Mutations at the interface between a nanobody and a bacterial YkuD domain

The starting design was a nanobody (VHH) of 122 residues, modelled against a bacterial YkuD domain-containing protein. All structures and outcomes here were computed rather than measured, with each effect resting on a prediction model's assessment of the interface.

Target sequence: MGLVFLIKSIKSDLAEGYLIWPEMGLESQAISGPYGKGELPNGIYNVPRSGLMNKYGKKGFCDLSGNCWFQYIEPQFITDRTELGIHPDGNVPGTLGCIGLLDSDTNSWLEAFKSLPNGHIESLEVVEHYT

Starting nanobody sequence: QVQLVETGGGLVQAGGSLRLSCAASGNIDNIIVMGWYRQAPGKQRELVAAILILGITEYADSVQGRFTISRDNAKNAVYLQMNSLTPEDTAVYFCNAIRLGRGPTRRIEDYWGQGTQVTVSS

Computed backbone of the complex, before any changes:
């Protein structure tokens, strides 16, 4: 149980795919990259409830409906990547490696993260699945 | 384990239509994607169409606008409506399900049906 970012393509450091959270009935088109070091690495990440942040006024973390948030994710493997998260893709397409949700209204994702109990650590797997 | 059973294949004239069905049974919790792949003789298996739990769809360019994938979550079934068929659509069509495994180390699990033959005559 948990989230999966199912990467369907990577071109010029831009990963495109789907973020899926089956238990919450959520699925969305999502990206990672191309800025900085490009897309986040494949692997298992912790998703601590305590890592959910309000990003009011920070347009790079807001969808078109005004939901502004960032969910920290912690790699469970050795990597030089830091400060990775899940958030709405902002006005400028692309991210520095975080998973950017492409929905114009991400409220259902925000409410799902808010619904996690205090101290809960959810799981995310980032995986490439090419056809 | 997940079992997938395809039905609806057969012989059809060019320009005709077929509807494929695939029913999933067994341990069907956490199936996140269902879809159809096809393989013609001497060719690699290729994606035809896929559908996610809430209805996001993906189609191969060669079938876009002619084929429609749909999903009945209550029946754990996926359907492929194939219209305007051409001889180039002749292949064995396989149902696919991608399941997200449970436990502390989650892994994507692929399940495949045995396939159903579609033959489009000129």
């Amino acid at each position: 149980m948990g989230l999966v970012f199912l990467i369907k393509s990577i071109k010029s450091d831009l990963a495109e795919g789907y973020l899926i959270w089956p238990e919450m009935g959520l699925e969305s088109q999502a990206i990672s990259g191309p800025y900085g070091k490009g897309e986040l690495p494949n692997g298992i990440y912790n998703v601590p409830r305590s890592g959910l942040m309000n990003k009011y006024g920070k347009k790079g973390f807001c969808d078109l409906s005004g939901n502004c948030w960032f969910q920290y994710i912690e790699p469970q493997f050795i990597t030089d990547r830091t400060e990775l998260g899940i958030h709405p893709d902002g006005n400028v397409p692309g991210t520095l490696g975080c998973i950017g949700l492409l929905d114009s209204d991400t409220n259902s994702w925000l409410e799902a993260f808010k619904s996690l109990p205090n101290g809960h650590i959810e799981s995310l797997e980032v995986v490439e699945h090419y056809t | 384990q997940v079992q997938l059973v395809e039905t609806g294949g057969g012989l059809v004239q060019a320009g005709g239509s077929l509807r494929l069905s695939c029913a999933a049974s067994g341990n069907i919790d956490n199936i996140i994607v269902m879809g159809w792949y096809r393989q013609a003789p001497g060719k690699q298996r290729e994606l035809v169409a896929a559908i996610l739990i809430l209805g996001i769809t993906e189609y191969a360019d060669s079938v876009q606008g002619r084929f429609t994938i749909s999903r009945d979550n209550a029946k754990n079934a996926v359907y492929l409506q194939m219209n305007s068929l051409t001889p180039e659509d002749t292949a064995v069509y396989f149902c696919n399900a991608i399941r997200l495994g449970r436990g502390p180390t989650r892994r994507i699990e692929d399940y495949w049906g045995q396939g159903t033959q579609v033959t489009v005559s000129s």

Residues are numbered sequentially along each chain, without an antibody numbering scheme. The nanobody's CDR2 lay along a target strand, with residues 53 to 56 making backbone hydrogen bonds to the target's E27. Nearby, the binder's L52 rested against target Y18, I20 and E27, and I32 of CDR1 met target I20 and P22. CDR3 reached the target's N-terminus and its C-terminal stretch, where binder R106 and D110 hydrogen bonded to target S123 and H129, respectively. Framework residues Y37 and L47 touched the target's terminal T131. Each candidate was built from, and compared with, the best design up to that point, called the reference.

The first candidate combined G55S and I56L in CDR2 and was about as likely to bind as the starting design, by the model. Both positions kept their backbone hydrogen bonds to target E27, and leucine covered target Y18, E27 and S28 as isoleucine had. Main-chain bonds can survive a change of side chain, which probably explains the tolerance. The reference stayed the same.

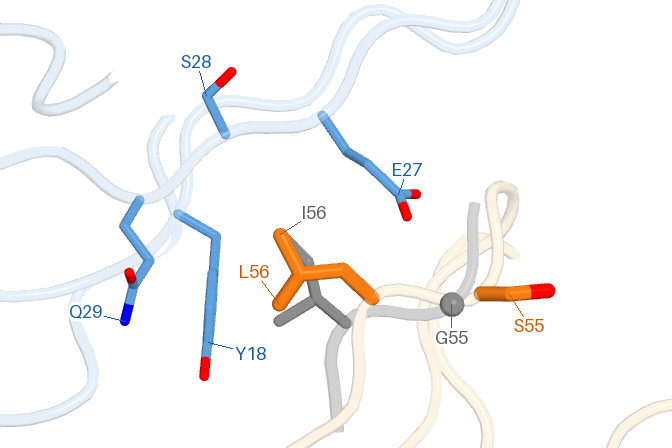
I56L and G55S near target Y18, E27, S28 and Q29, with old side chains gray, new ones orange and target residues blue. Here and below, any dashes link polar atoms that lie close in one sampled model; the text counts only contacts that most of the models share.

E58I in CDR2 and R107L in CDR3 together were predicted to stabilize the complex. The binder's E58 had only grazed target K8 and Y18, whereas isoleucine settled against both and against Y130. Likewise, R107 had hardly reached target E125, but leucine lay against I44, S123, L124 and E125 and made a backbone hydrogen bond to E125. Binder Y37 and L47 also gained contact with target Y130. Both mutations exchanged a charged, loosely engaged side chain for a nonpolar one that could bury surface, although their separate contributions are unknown. This candidate became the reference.

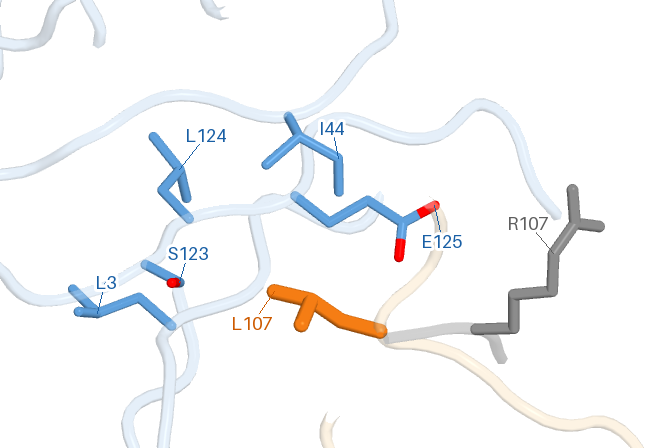
R107L beside target I44, S123, L124 and E125.

L52M, in CDR2, was predicted to destabilize the complex and was dropped. Methionine touched the same target residues as leucine, Y18, I20 and E27, but binder I32 lost its hold on target V4 and I20, and binder L47 left target Y130. The branched leucine may fit this largely nonpolar patch better than a longer, more flexible chain.

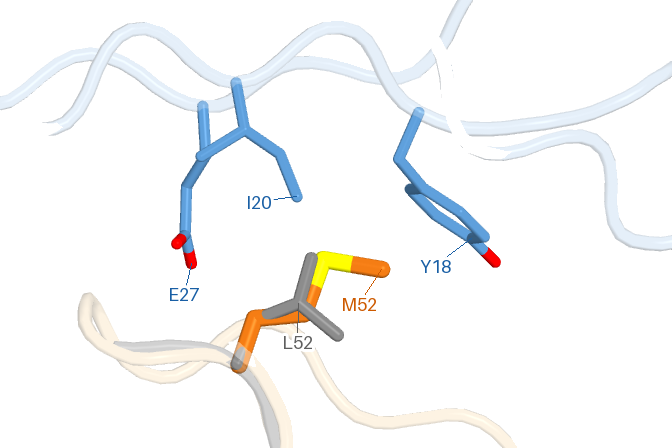
L52M against target Y18, I20 and E27.

With I56Y, the predicted stability was essentially unchanged. Tyrosine kept the contacts with target Y18 and E27, including the backbone bond, and extended to S28 and Q29. Elsewhere, binder Y37 gained hydrogen bonds to target K8 and H129, while binder I58 lost target Y130. The wider footprint brought no net advantage, so isoleucine was retained.

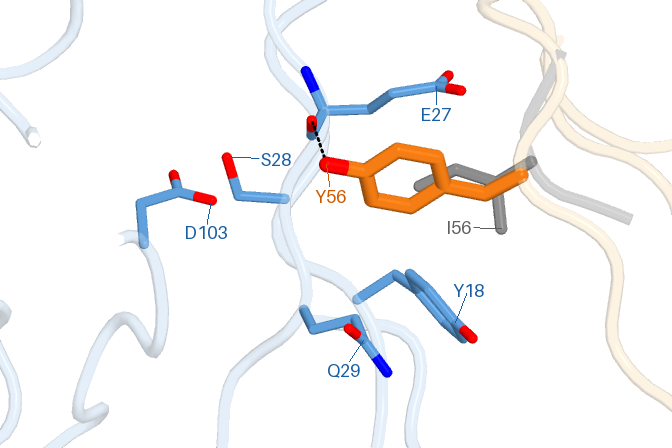
I56Y alongside target Y18, E27, S28 and Q29.

The CDR3 pair N96T and R106K also left the modelled likelihood of binding about where it was. The binder's N96 had only brushed target H129, and threonine found no consistent partner. In this reference, binder R106 lay at the fringe of target I44 and E125, as did the lysine that replaced it. Neither position seemed to contribute much, and neither mutation was kept.

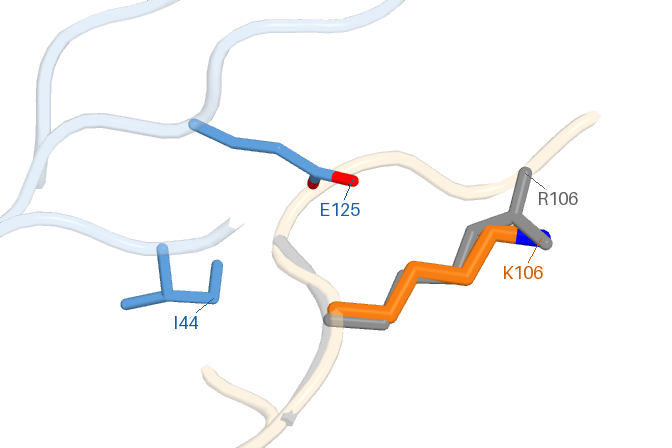
R106K near target I44 and E125.

A candidate carrying V33I in CDR1 and D110G in CDR3 was less likely to bind, by the model. Isoleucine turned a marginal approach to target L6 into a firm contact, but glycine gave up both the hydrogen bond and the packing that aspartate had made with target H129. Losing that polar anchor is a plausible cause, though the mutations were not tested apart. Both were discarded.

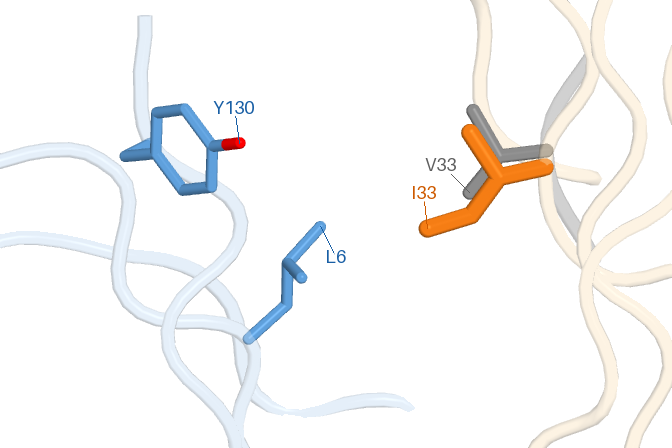
V33I near target L6 and Y130.

R102P in CDR3 lowered the predicted stability of the complex and was set aside. Neither the reference's arginine nor the proline held a consistent contact with the target, so direct interactions do not explain the result. Proline restricts the backbone and might have altered the loop. Farther away, binder Y37, L47 and I58 all lost contact with target Y130.

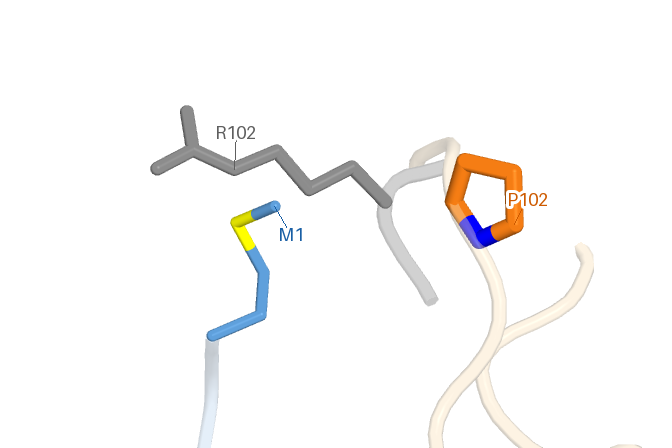
R102P and target M1.

I98F, also in CDR3, had no clear effect on predicted binding. Phenylalanine preserved the contacts with target L6 and H129 and added V127, but the nanobody shifted, and binder I32 came away from target V4, I20 and P22. The larger ring was apparently accommodated by trading contacts in one place for those in another. The reference was unchanged.

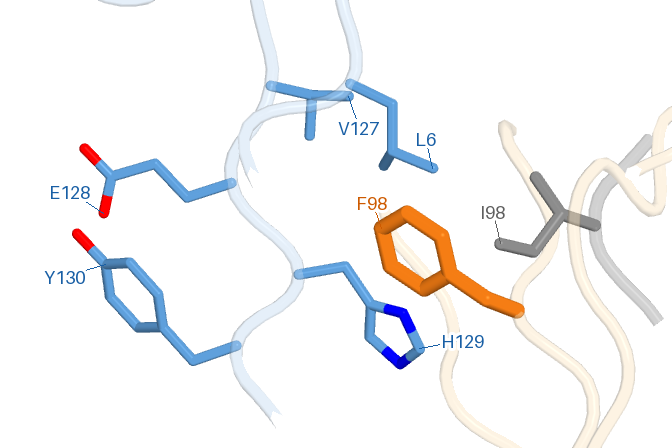
I98F among target L6, V127, H129 and Y130.

The model judged L100I about as likely to bind as the reference. Leucine at this CDR3 position had touched target M1, G2, V4 and P22, and isoleucine kept all but G2. An isomer of similar hydrophobicity seemed to serve equally well, and leucine stayed.

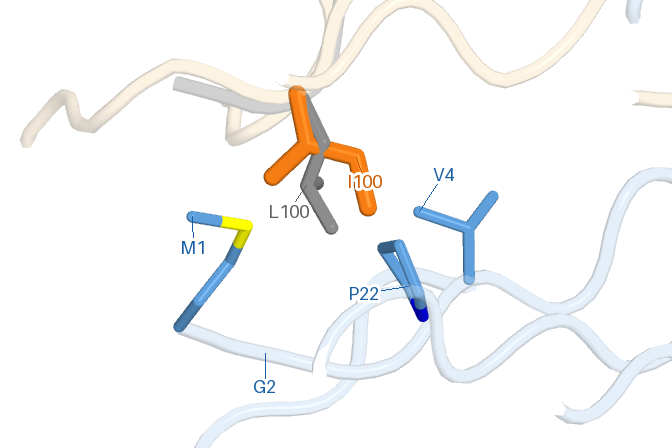
L100I beside target M1, G2, V4 and P22.

Pairing A50V in CDR2 with P104L in CDR3 was predicted to destabilize the complex. The binder's A50 had skimmed target Y130, and valine made no lasting contact, while position 104 remained only loosely associated with target I44. Binder L47 and I58 both lost target Y130. The added nonpolar bulk thus found nothing to bury against, but the contacts do not reveal which mutation was responsible. Neither was carried forward.

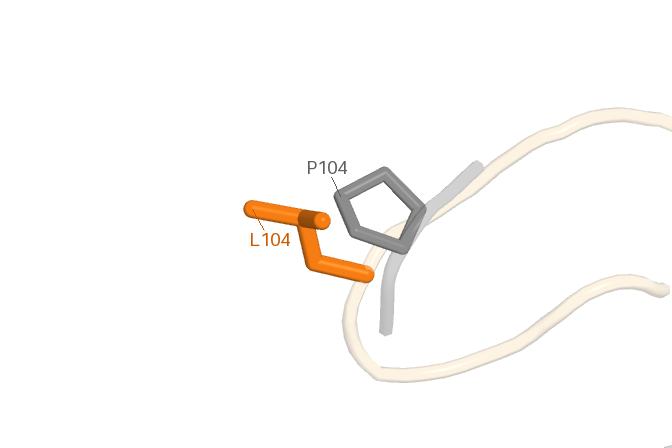
P104L, with no target residue close enough to be drawn.

L52P and L107Q together made binding far less likely, by the model, which could no longer place the nanobody reliably. In the reference, L52 had covered target Y18, I20 and E27, and L107 had lain against target I44 and the strand from S123 to E125. Proline could have distorted the CDR2 backbone, and glutamine put a polar amide where a hydrocarbon had been. Either or both may have done the damage, and the candidate was abandoned.

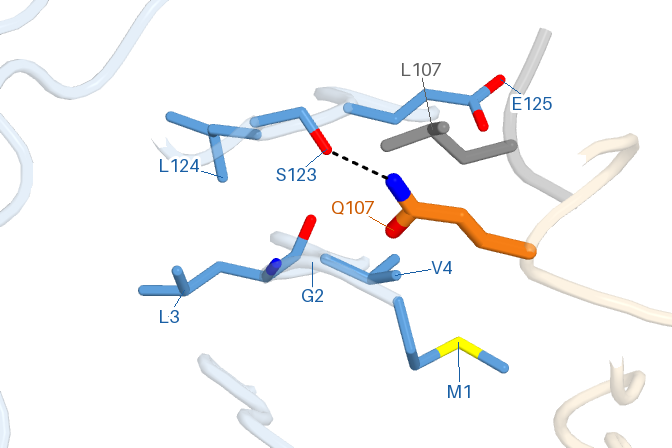
L107Q near target L3, V4, S123, L124 and E125.

The neighboring CDR2 mutations L54H and G55N reduced the predicted stability. Both positions kept their backbone bonds to target E27, and histidine added hydrogen bonds to E27 and to the backbone of target G25, but it lost leucine's contact with target L26. New hydrogen bonds must repay the cost of removing water from polar groups, and these may not have done so. The asparagine could also have contributed. The reference stood.

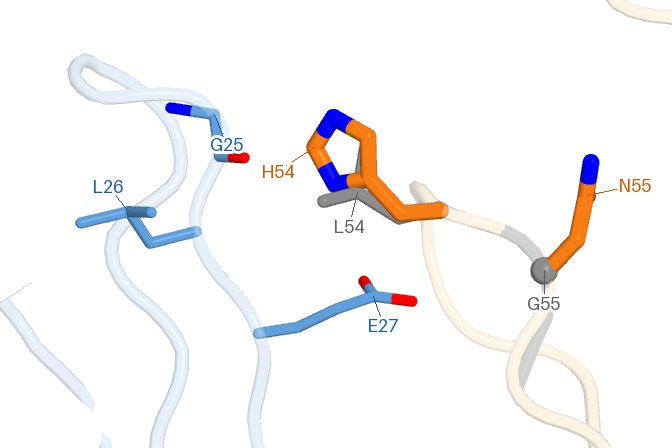
L54H and G55N along target G25, L26 and E27.

L52Q alone was predicted to destabilize the complex severely and was rejected. The model gave no dependable binding arrangement, so there were no new contacts to compare. An amide is probably a poor substitute for leucine against the target's Y18 ring and I20 side chain. Together with the milder penalty for methionine, this suggested that both nonpolar character and shape mattered at binder position 52.

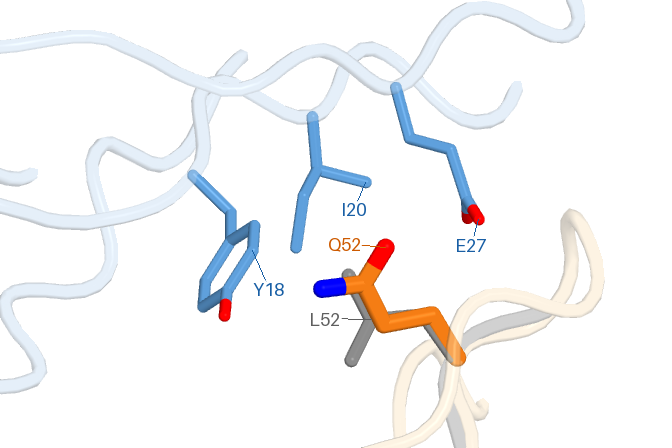
L52Q, laid onto the reference's pose, beside target Y18, I20 and E27.

L100V made little difference to the predicted stability and was not adopted. The shorter valine no longer reached target M1 or G2 but still met V4 and P22. Since leucine, isoleucine and valine fared alike, the contacts they shared were probably the useful ones.

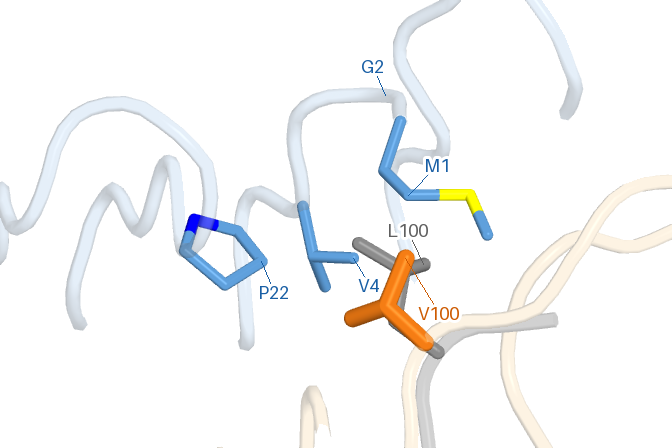
L100V near target M1, G2, V4 and P22.

With T105D and I108V in CDR3, the nanobody was less likely to bind, by the model. Aspartate, like threonine, stayed at the margin of target I44. Valine retained isoleucine's contacts with target V4, E125 and V127 and its backbone bond to E125, but the adjacent binder L107 lost target I44. Looser packing, or a new negative charge in the vicinity of target E125, could account for the decline. The pair was dropped.

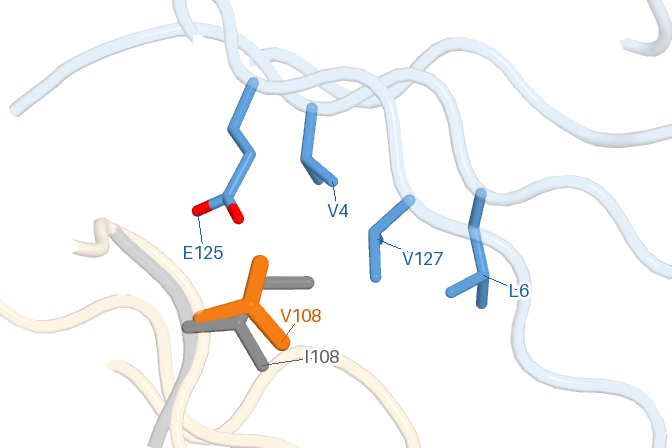
I108V against target V4, L6, E125 and V127.

I53V in CDR2 was neutral in the prediction. Both residues engaged target E27 through a backbone hydrogen bond, which the removal of a side-chain carbon left intact. The reference kept its isoleucine.

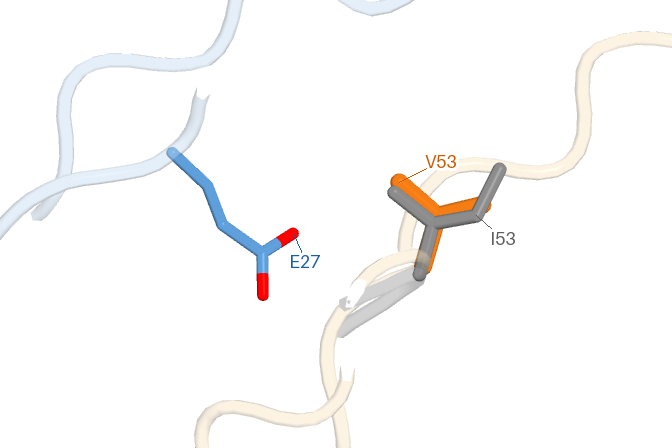
I53V next to target E27.

L54F, in CDR2, was predicted to stabilize the complex greatly. Phenylalanine preserved leucine's contacts with target G25, L26 and E27 and the backbone bond to E27, and it also reached target P22. Aromatic rings pack well against proline, and this ring probably covered more nonpolar surface than leucine, without the polar groups of histidine. Binder Y37 gained a hydrogen bond to target K8. Binder L47 and I58 lost target Y130, so those losses, seen in several poorer candidates, need not be harmful in themselves. This candidate became the reference.

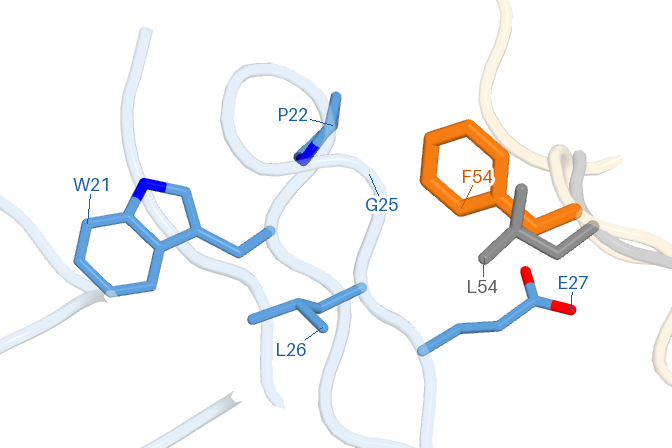
L54F beside target W21, P22, G25, L26 and E27.

That design was the best overall. It carried L54F, E58I and R107L, had a confidently predicted interface, and was far more likely to bind than the starting design, by the model.

Final nanobody sequence: QVQLVETGGGLVQAGGSLRLSCAASGNIDNIIVMGWYRQAPGKQRELVAAILIFGITIYADSVQGRFTISRDNAKNAVYLQMNSLTPEDTAVYFCNAIRLGRGPTRLIEDYWGQGTQVTVSS

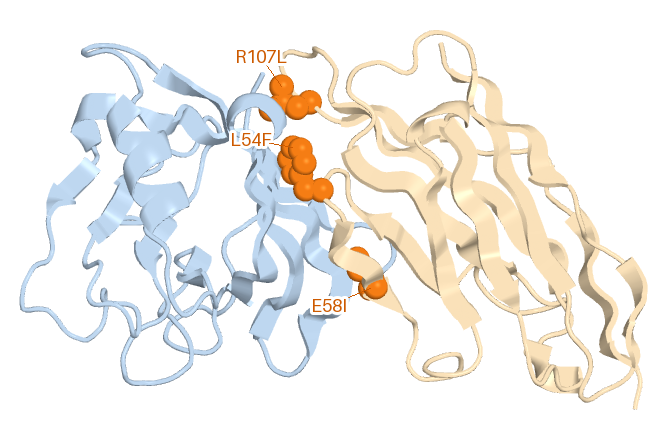
The final complex, with the target pale blue, the nanobody pale orange and the side chains that differ from the start as orange spheres.

The predictions favored a binder that fastened its backbone to target E27 through residues 53 to 56, and to target E125 through residues 107 and 108, with nonpolar side chains around those bonds. The clearest preferences were for leucine at binder position 52, against target Y18 and I20, and phenylalanine at 54, reaching target P22. Binder I58 near target Y18 and L107 near target I44 and L124 were favored as a pair. Evidence from double mutations also supported keeping binder I108 against target V4 and V127, and binder D110 as a hydrogen-bonding partner for target H129.

Binder positions 53, 56, 98 and 100 accepted other hydrophobic residues without predicted gain. The results argued most strongly against a polar residue at 52, and also against methionine there or proline at 102. More tentatively, they disfavored polar replacements at 54 and 107, and added bulk that did not reach the target.